Interviewer: The site on this bacterial BrnT family toxin mixes exposed hydrophobic side chains with acidic and basic ones. How does a binder cover the greasy parts while accommodating the charges?

The target sequence is MFEWDSKKADSNEAKHGVSFEEASRAFFDPGGLDGEDLAHSLKEERRYRLAQSVAGNLLVIVYTIRSRGHEKTIRLISARPANHKEKTRYQDAED

The starting minibinder, 90 residues long, is MSEREQVLLEYFRLRASEETGQLSPDIFAILKEEFRRQAGVVSQADLDELNREFAEFRRELAGKKPRSRKAVKAIQRRWFRKFLRRLRRQ

Designer: It begins with helices 1, 2 and 4 against the site. Every structure and outcome here comes from a prediction model, and real binding may differ. Each design is compared with the parent sequence, the best so far. Residues are the binder's unless I assign them to the target.

Interviewer: What happens with M1Y, L14A, D26W and K70N?

Designer: M1 grazes target V54, L14 target F28, and D26 target R47, I65 and K72. K70 shares a backbone hydrogen bond with target E94. The set is predicted to be severely damaging, and the binder cannot be placed reliably. Tryptophan may fit poorly, but no change is isolated.

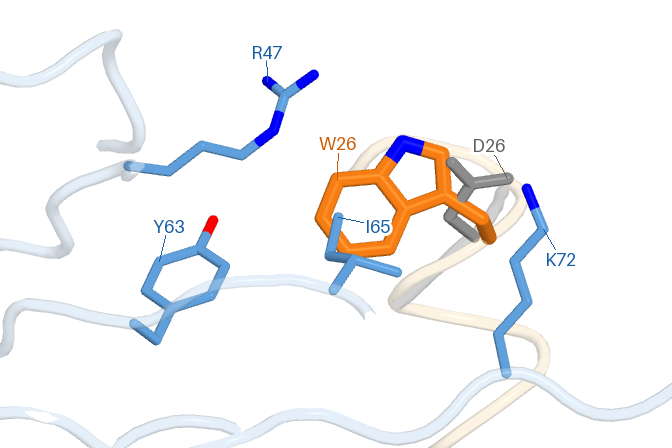
D26W near target R47, Y63, I65 and K72, with the old side chain gray, the new one orange and the target blue. These views use one predicted model apiece and draw its polar contacts as dashes; a bond that most other predictions lack is treated as absent in the text.

Interviewer: And L23I with D26E?

Designer: Loop residue L23 brushes target F27 and R49, while D26, on helix 2, only just reaches target R47, I65 and K72. Predicted affinity is higher, and both changes carry forward. I23 makes no lasting contact, but E26 forms salt bridges with both basic residues. Its extra methylene probably brings the carboxylate within range.

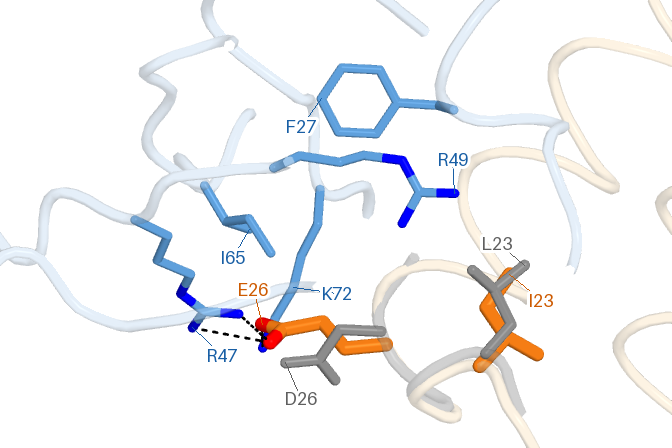
D26E and L23I with target F27, R47, R49, I65 and K72.

Interviewer: What about I30N and E33Y?

Designer: On helix 2, I30 nestles among target M1, I65, K72, T73 and I74, and E33 faces the like charge of target E71. The pair is expected to hurt badly. No dependable complex emerges, perhaps because asparagine puts a polar amide in a largely hydrophobic pocket.

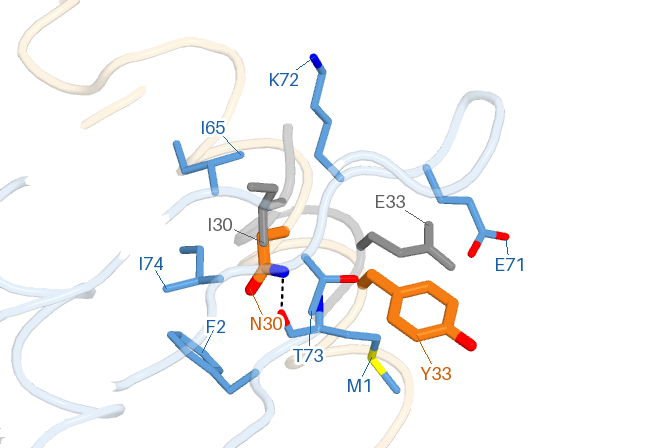
I30N and E33Y with target M1, I65, E71 and I74.

Interviewer: How do E10Q, E26Q, R37K and Q76S fare?

Designer: E10 on helix 1 pairs with target R25, and E26 with target R47 and K72. R37 leans on target M1, and Q76 skims target P30. Predicted affinity is far lower, with the binding geometry uncertain. Neutralizing both acids plausibly removes important attractions.

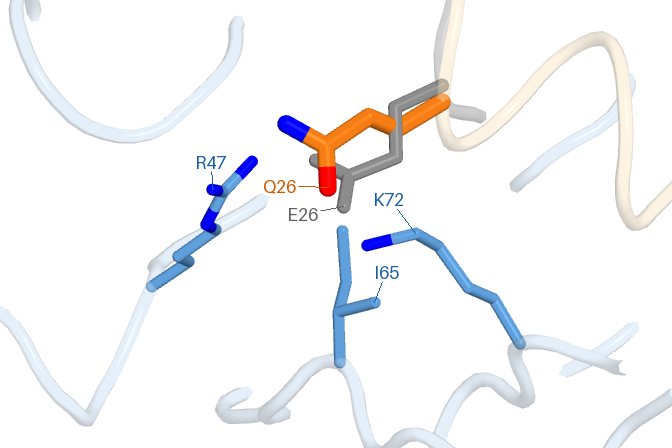
E26Q beside target R47, I65 and K72.

Interviewer: Take R13V, E34R, R69W and K73R.

Designer: R13 covers target F28 and P30, and E34 meets target F2 and R25. On helix 4, R69 hydrogen-bonds to the backbone of target G31 and E94, while K73 engages target Y90 and E94. This is predicted to diminish binding. The binder shifts, W69 loses its hold, R73 moves to target G31, and target R25 loses its bridges to positions 10 and 34. Charge reversal at 34 may contribute.

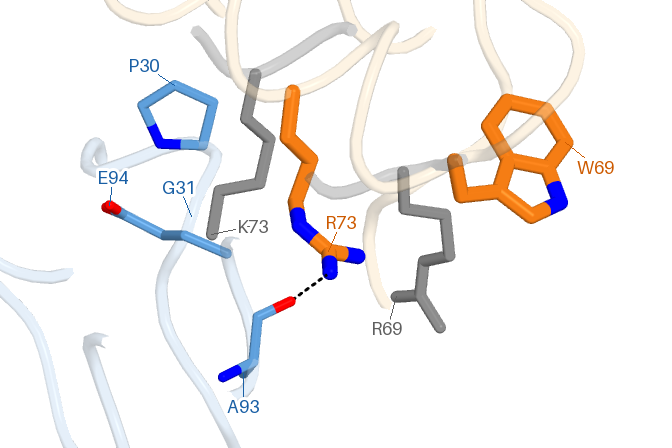
K73R and R69W with target P30, G31, A93 and E94, the old binder overlaid on the new pose.

Interviewer: And K70R alone?

Designer: K70 rests against target E94, their backbones hydrogen-bonded. The change is predicted to be tolerated, with no clear gain, so the parent sequence stays. Arginine adds salt bridges to target E94 and D95 while L9 leaves target V54, effects that may cancel.

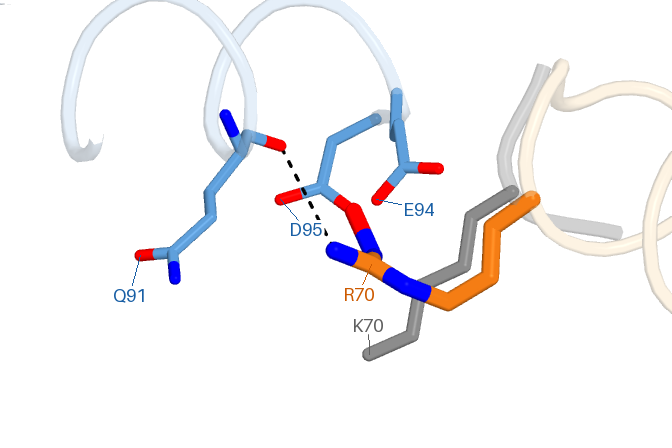
K70R with target Q91, E94 and D95.

Interviewer: What do E10M and E34G do?

Designer: Both acids pair with target R25, and they also touch target F28 and F2, respectively. Replacing them is expected to hurt. M10 still lies against target R25 and F28, but G34 only grazes target M1. Nonpolar contact apparently cannot replace the salt bridges, and glycine may also loosen the helix.

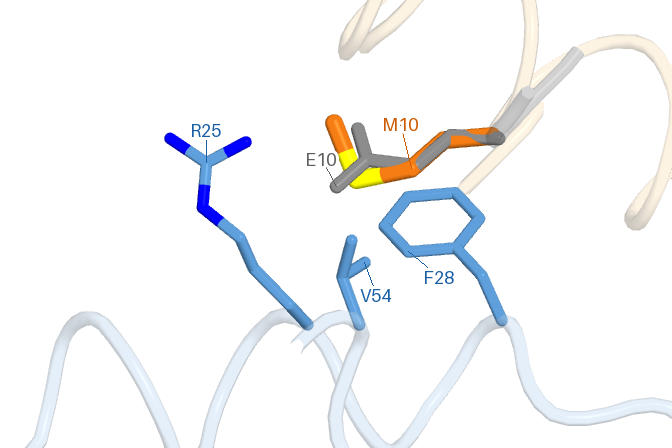
E10M with target R25, F28 and V54.

Interviewer: How about I27H?

Designer: I27, on helix 2, lies against target Y63. Histidine is predicted to be advantageous and joins the parent sequence. It hydrogen-bonds to that tyrosine, suggesting that a polar partner suits this spot enough to outweigh contacts lost at L9, S68 and R69.

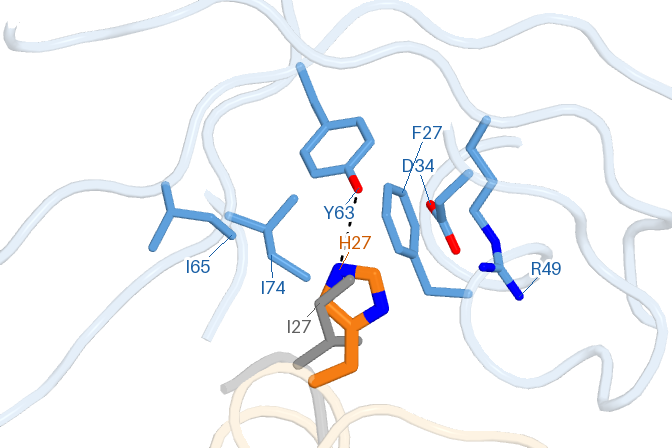
I27H with target F27, D34, R49 and Y63.

Interviewer: And S17V?

Designer: S17, on helix 1, lightly touches target F28 and P30. Predicted affinity is much lower, and no placement is trustworthy. Those faint contacts explain little, though branched valine might crowd the spot or destabilize the helix.

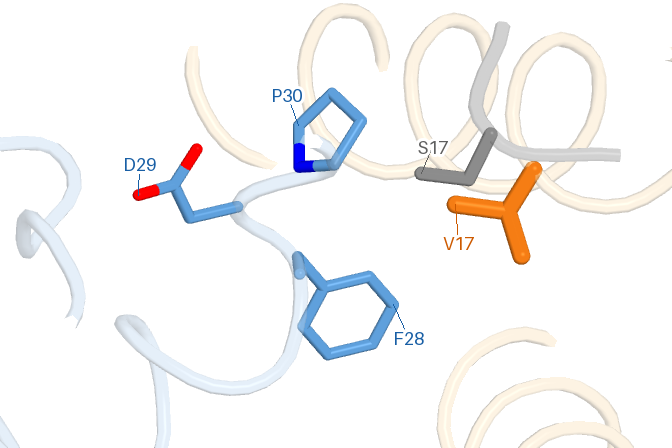
S17V near target F28, D29 and P30.

Interviewer: What follows from L9M, E10I, R37F and K73Y?

Designer: L9 brushes target V54, E10 bridges to target R25, R37 touches target M1, and K73 meets target E94. Together they are predicted to be very damaging. The binder repositions, with M9 and F37 disengaged and I10 against target F28. E26 also loses its salt bridges, so the cost probably extends beyond the changed residues.

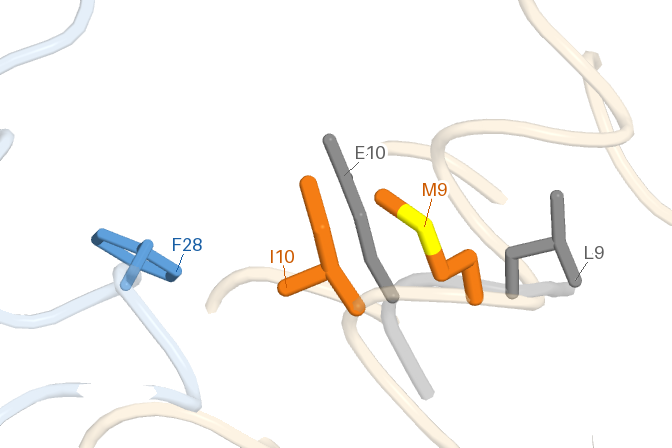
E10I and L9M with target F28, the old binder overlaid on the new pose.

Interviewer: Suppose E34D accompanies K70R.

Designer: E34 contacts target F2 and pairs with target R25, while K70 lies along target E94 and D95. This is predicted to boost binding, and both are kept. D34 preserves its contacts, R70 bridges to both target acids, and R69 gains a backbone bond to target E94. K70R was neutral in an earlier parent sequence, so the shorter acid or the combination may be responsible.

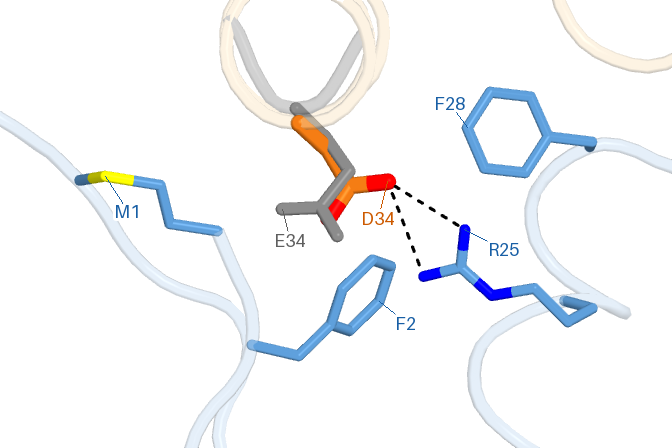
E34D with target M1, F2, R25 and F28.

Interviewer: What about E26F?

Designer: E26 pairs with target R47 and K72 and touches target I65. Predicted affinity is far lower. Phenylalanine still contacts target I65 and K72 but cannot form salt bridges. As a lone change, it strongly suggests that the charge matters here.

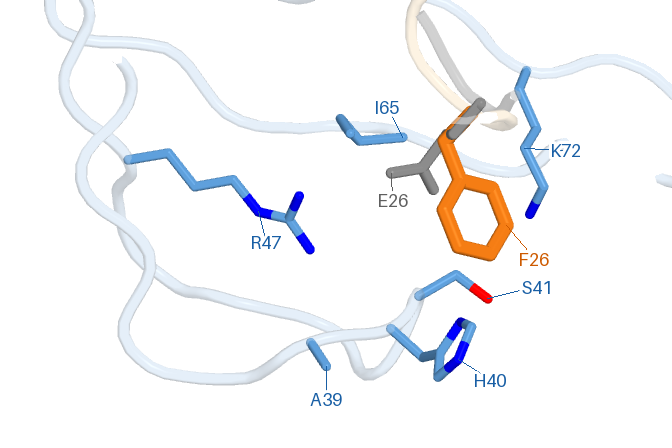
E26F with target H40, R47, I65 and K72.

Interviewer: And Q6N with Q22P?

Designer: Q6 on helix 1 rests on target V54, and loop residue Q22 skims target P30. The design is expected to hurt binding greatly. The binder moves, N6 merely grazes target R25, and the bridges from E10 to target R25 and E26 to target K72 disappear. Shorter reach or a proline-stiffened loop could explain the movement.

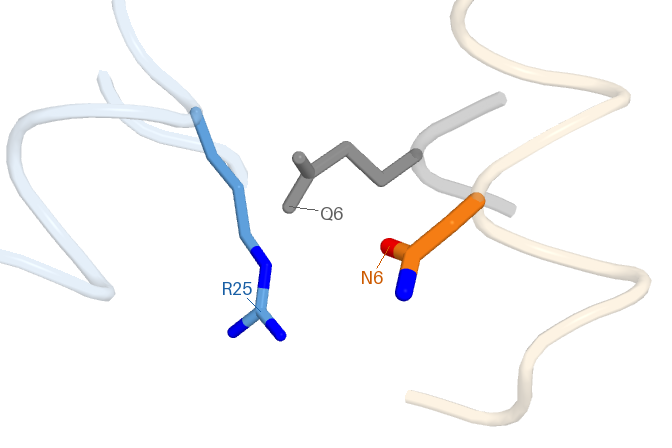
Q6N with target R25, the old binder overlaid on the new pose.

Interviewer: How do L14Y and I30L compare?

Designer: L14 touches target F28. I30 sits among target M1, I65, K72 and I74, with a backbone bond to that methionine. The pair is predicted to be highly damaging, leaving no credible arrangement. Tyrosine may be too large, or leucine the wrong shape.

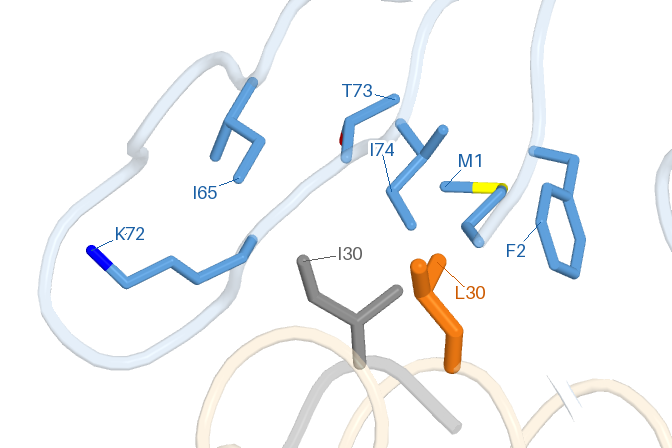
I30L with target M1, I65, K72 and I74.

Interviewer: Consider Q6Y and E26V.

Designer: Q6 meets target V54, and E26 bridges to target R47 and K72. These changes are predicted to diminish binding sharply. Y6 keeps its neighbor and V26 touches target I65 and K72, so the missing carboxylate is the likelier cause.

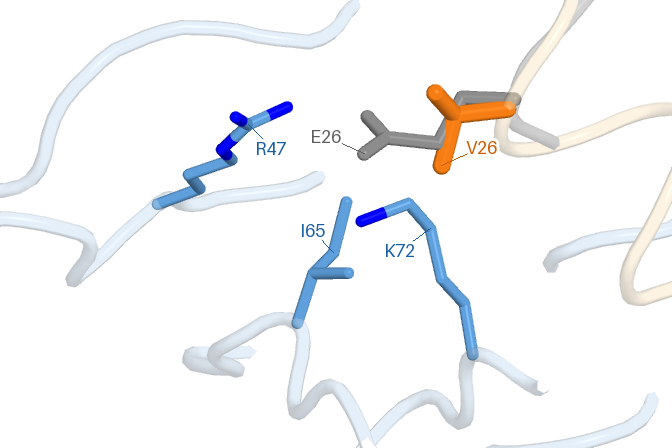
E26V beside target R47, I65 and K72.

Interviewer: What of Q22H, E26Q, L31I and K73L?

Designer: Q22 grazes target P30, E26 holds its salt bridges, L31 contacts target F2, F27 and F28, and K73 bonds to target Y90 and E94. Predicted affinity is much lower. H22 reaches target D95, but I31 loses target F2, L73 settles on target P30 and G31, and positions 26 and 73 lose their salt bridges. Those losses probably add up.

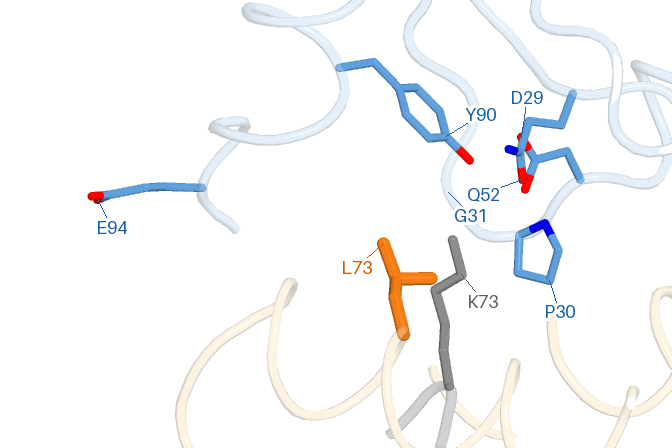
K73L with target D29, P30, G31, Y90 and E94.

Interviewer: And S17A with R67P?

Designer: S17 brushes target P30, while loop residue R67 has no regular partner. The pair is expected to hurt. Neither replacement engages the target, and L14 leaves target F28. Proline might distort the loop, but the contacts give no clear explanation.

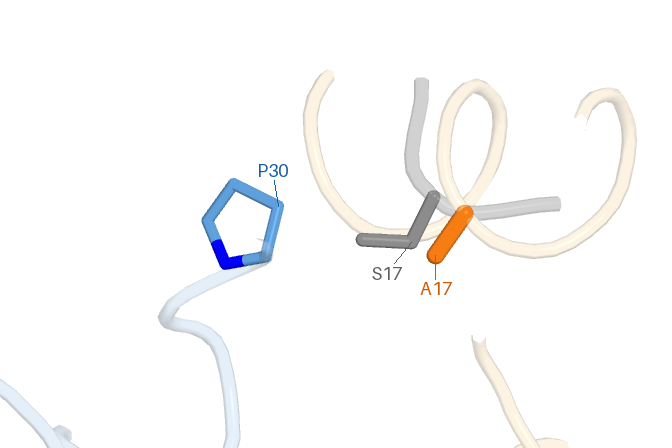
S17A near target P30.

Interviewer: What happens with E26S and K73L?

Designer: E26 pairs with target R47 and K72, and K73 with target E94. This is predicted to be damaging. S26 hydrogen-bonds to target K72, L73 touches target P30, G31 and E94, and R77 picks up a bridge to that glutamate. These may partly compensate for the lost charge pairs.

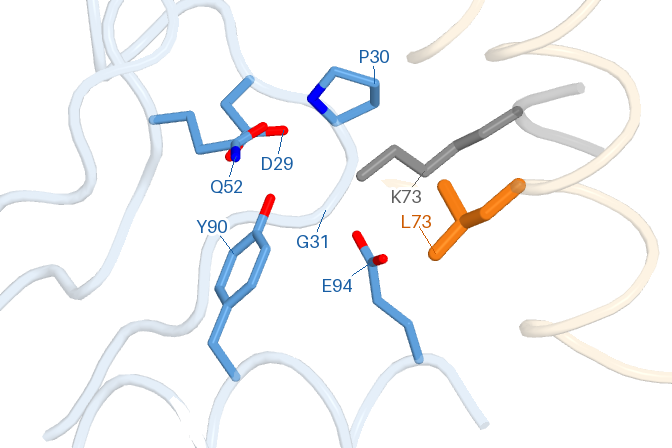
K73L among target P30, G31, Q52, Y90 and E94.

Interviewer: How about Q22N, K32Q, Q38R and G63R?

Designer: Q22 skims target P30 and Q38 target R25. K32 on helix 2 and G63 on helix 3 have no consistent target contacts. The set is expected to help and is kept. The contacts do not explain why, since R38 actually brings positive charge near target R25 and the others gain nothing. Replacing glycine might stabilize helix 3.

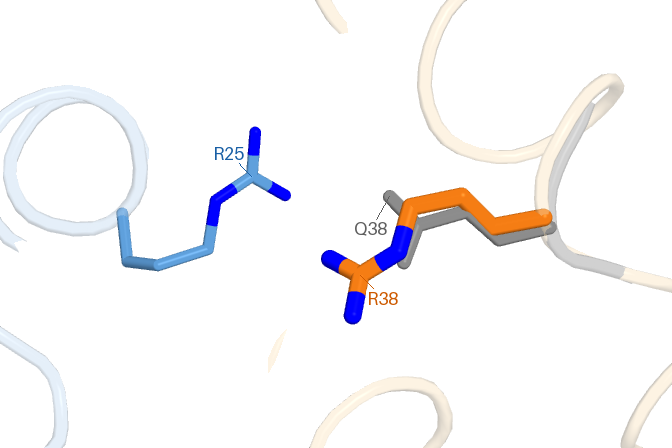
Q38R near target R25.

Interviewer: Which design comes out best overall?

Designer: That one, with predicted affinity far higher than at the start and a confidently modelled interface. It carries Q22N, L23I, D26E, I27H, K32Q, E34D, Q38R, G63R and K70R.

Its sequence is MSEREQVLLEYFRLRASEETGNISPEHFAILQEDFRRRAGVVSQADLDELNREFAEFRRELARKKPRSRRAVKAIQRRWFRKFLRRLRRQ

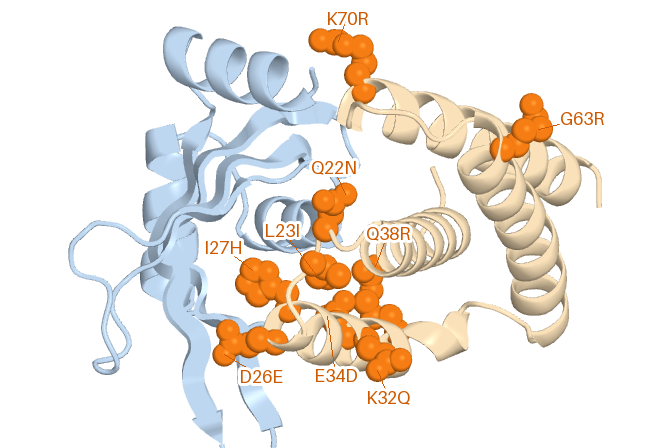
The final complex, with the target pale blue, the binder pale orange and side chains that differ from the start as orange spheres.

Interviewer: So what does this target want from a binder?

Designer: The predictions favor a hydrophobic center on helix 2, surrounded by matched charges. I30 fits among target M1, I65 and I74, and L31 covers target F2, F27 and F28, supported by L14. These were only changed alongside other residues, so their exact shape requirements remain uncertain.

The clearest preferences are glutamate at 26, long enough to reach target R47 and K72, and histidine at 27, hydrogen-bonding to target Y63. The predictions also favor acids at 10 and 34 for target R25. On helix 4 they favor basic side chains, with R70 facing target E94 and D95, and K73 facing target D29 and E94.

They disfavor trading those salt bridges for hydrophobic contact, especially at 26, and placing valine at 17. More tentatively, they argue against a polar residue at 30 and proline in the loops at 22 or 67.